User: My target is a zinc ribbon domain-containing protein from Dubosiella newyorkensis. How does the starting nanobody sit on it?

Target sequence: MDALLESKEIRYCECCGMLLEYSIMSKTNEGEIDSRYCQWCFDNGSFVYQDFEQMLSFLISNMPREGMDEEESRKYYSDYLRNLPYWRNK

Starting nanobody: EVQLVESGGGLVQPGGSLRLSCAASGYISSTYLMGWYRQAPGKGREFVAAIAGRGATKYADSVKGRFTISRDNSKNTVYLQMNSLRAEDTAVYYCAARDFFSGEPAYWGQGTQVTVSS

A model of the two together, with the target as the first chain:
Amino acid sequence: MDALLESKEIRYCECCGMLLEYSIMSKTNEGEIDSRYCQWCFDNGSFVYQDFEQMLSFLISNMPREGMDEEESRKYYSDYLRNLPYWRNK
Amino acid sequence: EVQLVESGGGLVQPGGSLRLSCAASGYISSTYLMGWYRQAPGKGREFVAAIAGRGATKYADSVKGRFTISRDNSKNTVYLQMNSLRAEDTAVYYCAARDFFSGEPAYWGQGTQVTVSS
Repeated sequence: MDALLESKEIRYCECCGMLLEYSIMSKTNEGEIDSRYCQWCFDNGSFVYQDFEQMLSFLISNMPREGMDEEESRKYYSDYLRNLPYWRNK
Repeated sequence: EVQLVESGGGLVQPGGSLRLSCAASGYISSTYLMGWYRQAPGKGREFVAAIAGRGATKYADSVKGRFTISRDNSKNTVYLQMNSLRAEDTAVYYCAARDFFSGEPAYWGQGTQVTVSS
């Protein structure tokens, strides 16, 4: 029991931070599950967003945060993405 | 605290159309992704379509050009228009709502059966 609880791991998309479930995990070109990324970020062997600015622009335009103007949202999402494994070293 | 209620499933002939609805109770902010997934007998649950708060969409390759997801935020409802239905579209269709950023599990509906007779 304790070993199962200690080994249980919640996974998040390393590119966007969304909670991963088996149904939304990405697949490689060969159809194997890639448990690091979601289908929104990594699709058919390649990343959907080519660079940080493209990802940032998507979030600002499509998922506006209430009470923030564009400049505030840009700062918030930029900081958010830079703390994710995929964007941390890019 | 969000509940999702699907409707619109049924029996339809190949080439036919159905429109699924997913009504959400509770607050759904602009950071939520709403989506449709399906599960055929003996298969895993697969992604069908999703829509972001401001209307950006994504589709599985198998349904592109045939299915359209849309969203009416005033009614807290997401729709899946399914055209040119095929036997391979037969499945239980599930609505899901997930906050893109919260790290919390998605909310799921109970599912609605779509059967395409061939």

Expert: The structures and binding effects here are model predictions, so experiments might show something different. Residues are numbered sequentially along each chain, without an antibody scheme.

In CDR1, Y27 hydrogen-bonds to target E66 and S30 rests on target P64. Binder L33, A50 and K58 gather around target W40, with K58 also forming a salt bridge to target D43, while binder R54 pairs backbone to backbone with target N62. In CDR3, R98 forms a salt bridge to target E21, and F100 and F101 cover target C16, M18, M63, Y77 and Y80.

User: What does K58R do in CDR2?

Expert: K58R improves predicted binding and becomes the working design. The lysine lies against target Q39 and W40 and pairs with D43. The arginine contacts target W40 and V48 and hydrogen-bonds to Y49 and the W40 backbone, while binder A56 also meets W40. Arginine's longer reach and extra hydrogen-bond donors may explain the gain.

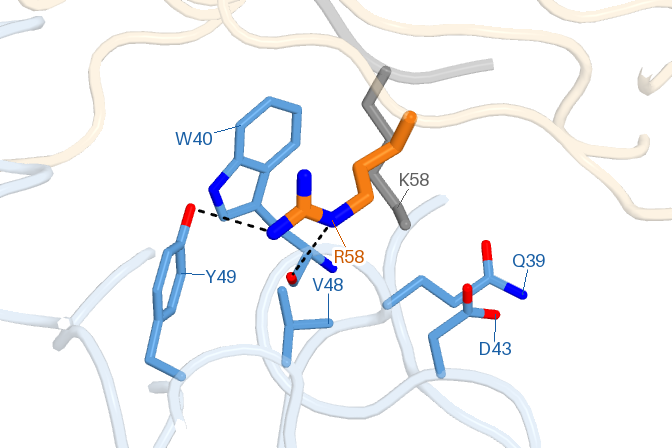
K58R, with the old side chain gray, the new one orange, and target Q39, W40, D43, V48 and Y49 blue. Only one of the repeated predictions is pictured each time, with dashes for its possible hydrogen bonds; some don't hold up in repeat predictions, and the text doesn't count them.

User: What about G55Q together with G103D?

Expert: The G55Q, G103D mutant is expected to be a stronger binder, so both substitutions are carried forward. Each glycine only grazes the target. Now Q55 in CDR2 hydrogen-bonds through its backbone to target N62, and D103 in CDR3 rests against target Y12 and hydrogen-bonds to it. Framework contacts shift too, with Y37 gaining a hydrogen bond to target E21. Neither substitution can be credited separately.

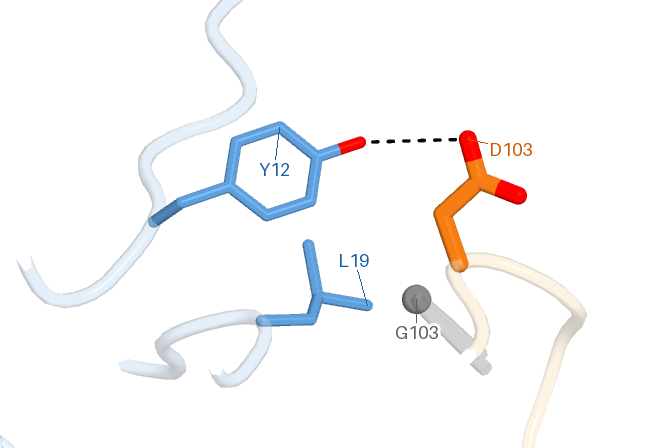
G103D beside target Y12 and L19.

User: How does F100Y fare in CDR3?

Expert: F100Y is a much poorer predicted binder, so F100 stays. Both rings contact target C16, M18 and M63, which leaves the result unexplained by contacts alone. Placing a hydroxyl among these largely nonpolar side chains may carry a desolvation cost.

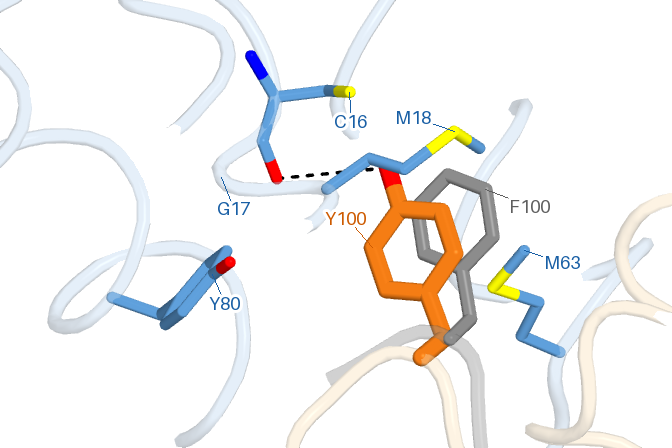
F100Y with target C16, G17, M18, M63 and Y80.

User: And A52L in CDR2?

Expert: With A52L the modelled interface improves, and the substitution joins the working design. Alanine touches target W40, whereas leucine also reaches M18 and M63, keeping its backbone hydrogen bond to target N62. Nearby, binder F100 gains target Y80 and binder F101 loses target M63. Leucine probably fills a hydrophobic space that alanine leaves partly empty.

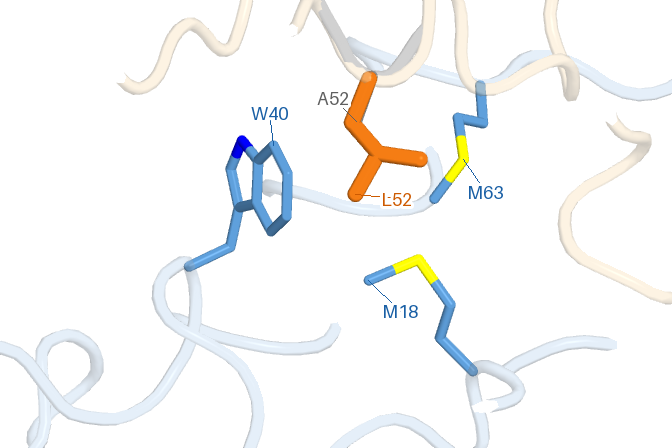
A52L among target M18, W40 and M63.

User: What happens with L52P?

Expert: L52P sharply reduces predicted binding, and leucine is retained. The mutant cannot be placed reliably on the target, so its contacts are unknown. Proline restricts the backbone and lacks an amide hydrogen, which could distort CDR2 as well as sacrifice leucine's packing.

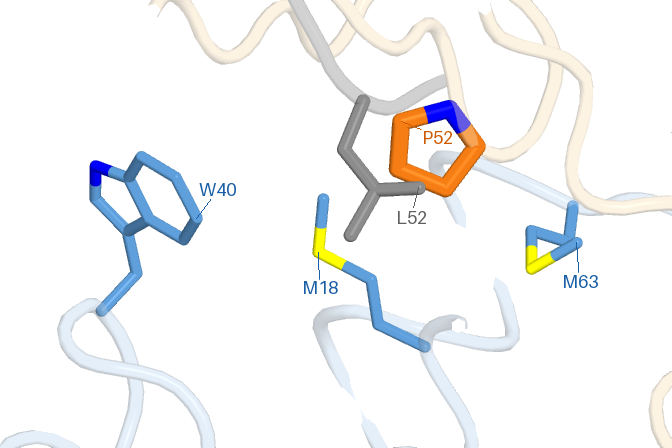
L52P with target M18, W40 and M63.

User: What does Y27N do in CDR1?

Expert: Y27N leaves predicted binding essentially unchanged, and the working design keeps Y27. The tyrosine lies against target E66 and hydrogen-bonds to it, while asparagine finds no consistent partner. That interaction therefore seems to contribute little.

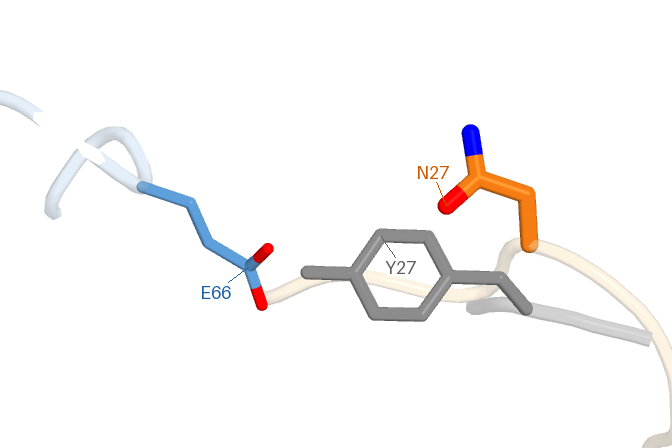
Y27N near target E66.

User: How about R98G in CDR3?

Expert: R98G is expected to be a far weaker binder and is set aside. In the working design, R98 rests on target L19 and hydrogen-bonds to its backbone. Glycine makes no lasting contact, and its flexibility may also loosen the loop carrying binder F100 and F101.

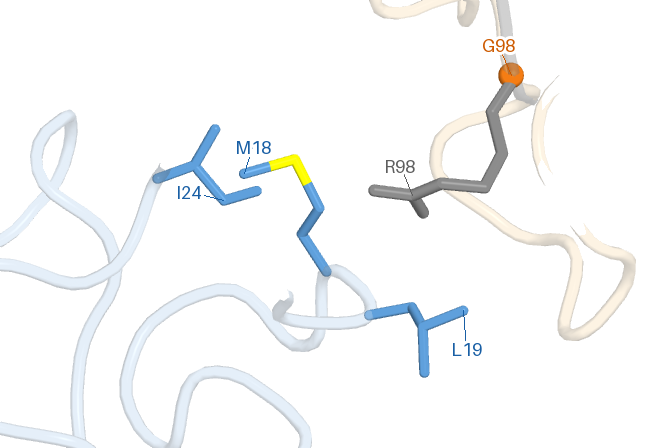
R98G with target M18, L19 and I24.

User: What comes of F100E?

Expert: The modelled interface deteriorates greatly with F100E, so it is dropped. Phenylalanine contacts target C16, M18, M63 and Y80. Glutamate keeps only M18 and bonds to the target L19 backbone, while binder R98 loses its own bond there. As with tyrosine, a polar group appears ill suited to this hydrophobic patch.

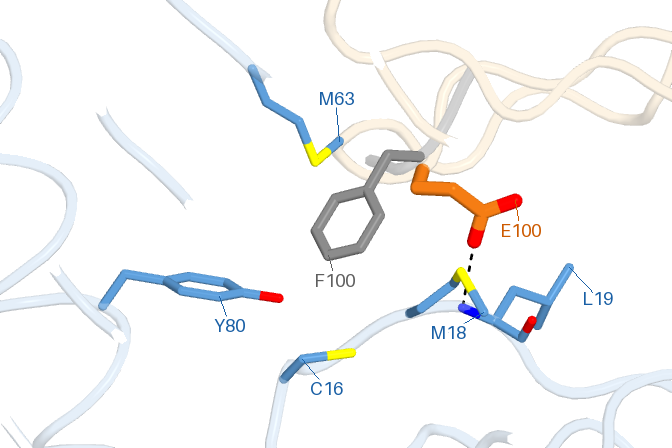
F100E with target C16, M18, L19, M63 and Y80.

User: And Y27R combined with R98W?

Expert: Y27R with R98W gives a much poorer predicted binder, and neither is kept. Binder R27 replaces the tyrosine's contacts at target E66 with a salt bridge. Binder W98 loses arginine's hold on target L19 and only brushes E21. The earlier single substitutions point toward position 98 as the cause, but this pair cannot establish that.

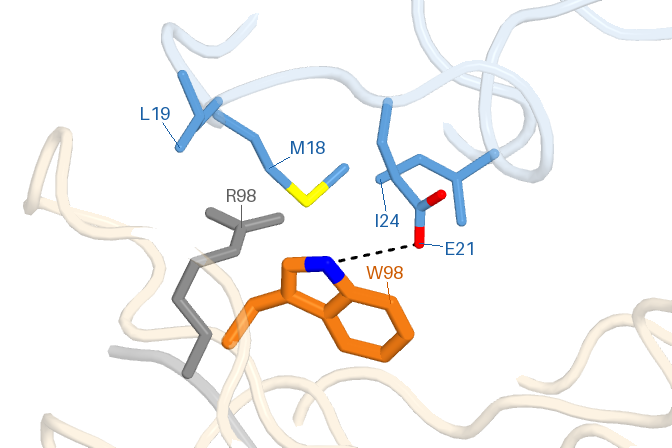
R98W with target M18, L19, E21 and I24.

User: What does A50R do in CDR2?

Expert: A50R greatly reduces predicted binding, so alanine stays. Alanine simply touches target W40. Arginine keeps that contact and adds a salt bridge to target E21, a hydrogen bond to S23 and packing against I24, while binder Y37 loses its bond to target S23. The added contacts do not explain the decline; perhaps a large charged side chain is costly to accommodate here.

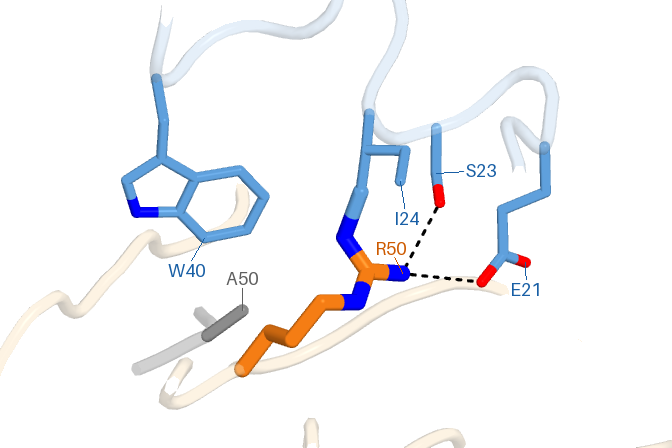
A50R with target E21, S23, I24 and W40.

User: How does L52M compare with the working design?

Expert: L52M is expected to be a weaker binder and is not adopted. Methionine keeps leucine's partners and adds target F58, but binder F100 loses target Y80. The branched, less flexible leucine may fit this space at a lower entropic cost.

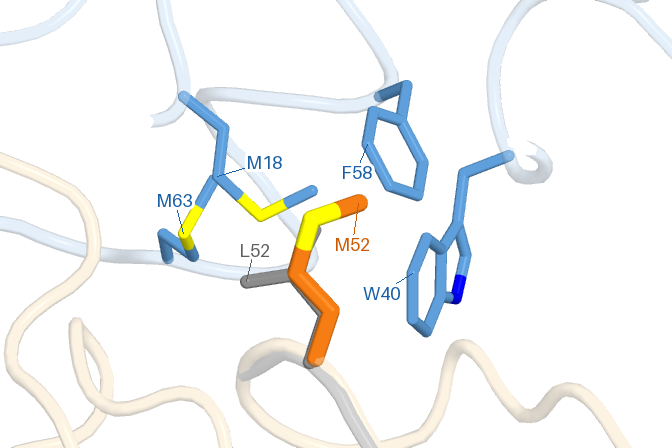
L52M among target M18, W40, F58 and M63.

User: What about R54Y in CDR2?

Expert: R54Y is a poorer predicted binder, so R54 remains. Tyrosine preserves the backbone hydrogen bonds to target N62 and the contact with P64, but no longer packs against N62. That loss may matter, although binder S30 gains contacts with target M63 and the P64 backbone.

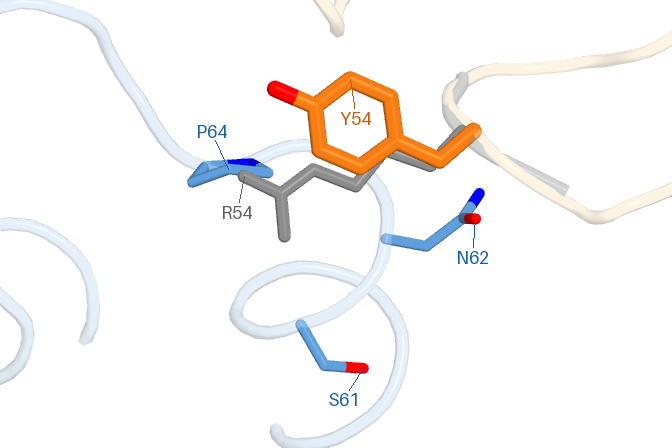
R54Y beside target S61, N62 and P64.

User: What happens with T31A in CDR1 plus G53S in CDR2?

Expert: Predicted binding is much reduced with T31A and G53S, and both are discarded. Binder T31 only skims target M63, P64 and Y77, as binder G53 does target N62 and M63. No dependable binding geometry emerges for the mutant. A change in loop shape is plausible, but either substitution or both could be responsible.

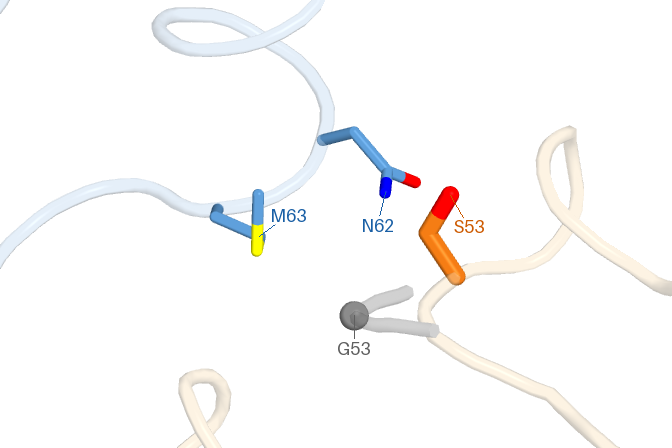
G53S near target N62 and M63, with the mutant laid onto the earlier design's pose.

User: How does R58W fare?

Expert: With R58W the modelled interface deteriorates severely, and arginine stays. In the current working design, R58 contacts target Q39 and W40, bonds to the Q39 backbone and pairs with D43. Tryptophan lies against target W40 and F58 without those polar links, and binder L52 loses target M18, W40 and N62. The bulky ring seems to disturb neighbouring packing as well as remove a useful charge.

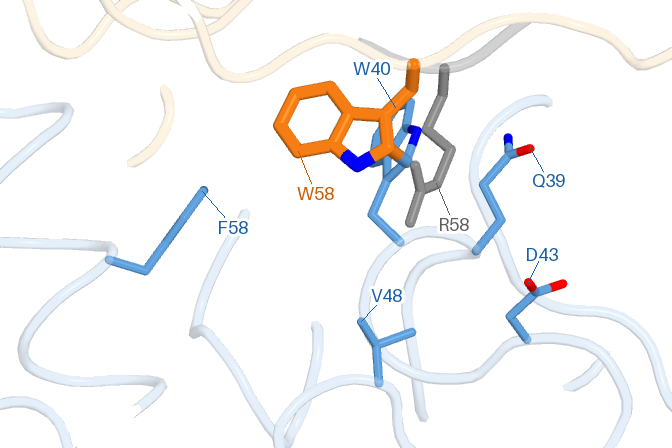
R58W with target Q39, W40, D43, V48 and F58.

User: And L52Y?

Expert: L52Y is expected to be a much weaker binder, so leucine is kept. The prediction gives no trustworthy placement from which to read contacts. Tyrosine may be too large or too polar for leucine's space between target M18, W40 and M63.

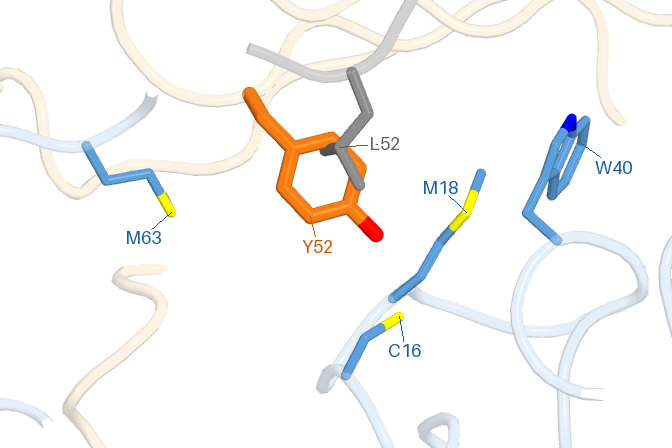
L52Y with target C16, M18, W40 and M63.

User: What does R98F do?

Expert: R98F is a far poorer predicted binder, leaving the working design as it is. Phenylalanine leans on target E21 instead of L19, and its ring cannot donate arginine's hydrogen bond. Together with the glycine and tryptophan mutants, this suggests that the link to the target L19 backbone matters more than bulk.

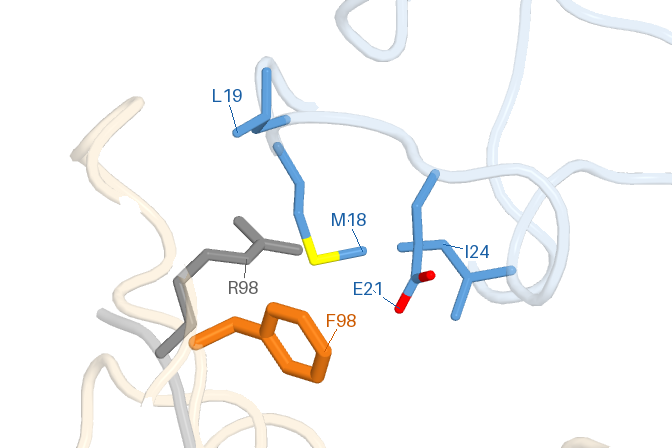
R98F with target M18, L19, E21 and I24.

User: Which design is best overall, and what does this target want from a binder?

Expert: The best design carries A52L, G55Q, K58R and G103D. It is expected to be a much stronger binder than the start, and its interface is modelled with confidence.

Final sequence: EVQLVESGGGLVQPGGSLRLSCAASGYISSTYLMGWYRQAPGKGREFVAAILGRQATRYADSVKGRFTISRDNSKNTVYLQMNSLRAEDTAVYYCAARDFFSDEPAYWGQGTQVTVSS

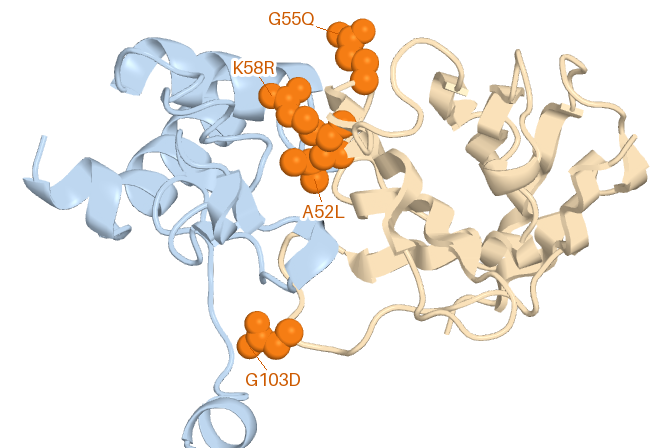
The final complex, with the target pale blue, the binder pale orange and the side chains that differ from the start as orange spheres.

The predictions favor a closely fitted hydrophobic centre: leucine at binder position 52 against target M18, W40 and M63, and phenylalanine at 100 against target C16, M18, M63 and Y80. Around it, they favor arginine at 58 near target W40 and D43, at 98 for the target L19 backbone, and at 54 beside target N62. Binder Q55 and D103, which bond to target N62 and Y12, are supported only as a pair, while position 27 tolerates asparagine.

They disfavor a hydroxyl or negative charge at binder position 100, proline or tyrosine at 52 (and methionine less severely), arginine in place of the small A50, and T31A combined with G53S. They also argue against glycine at 98 and the aromatic replacements tried at 54, 58 and 98. Extra contacts alone do not ensure better predicted binding; the side chain's size and polarity apparently have to suit its place.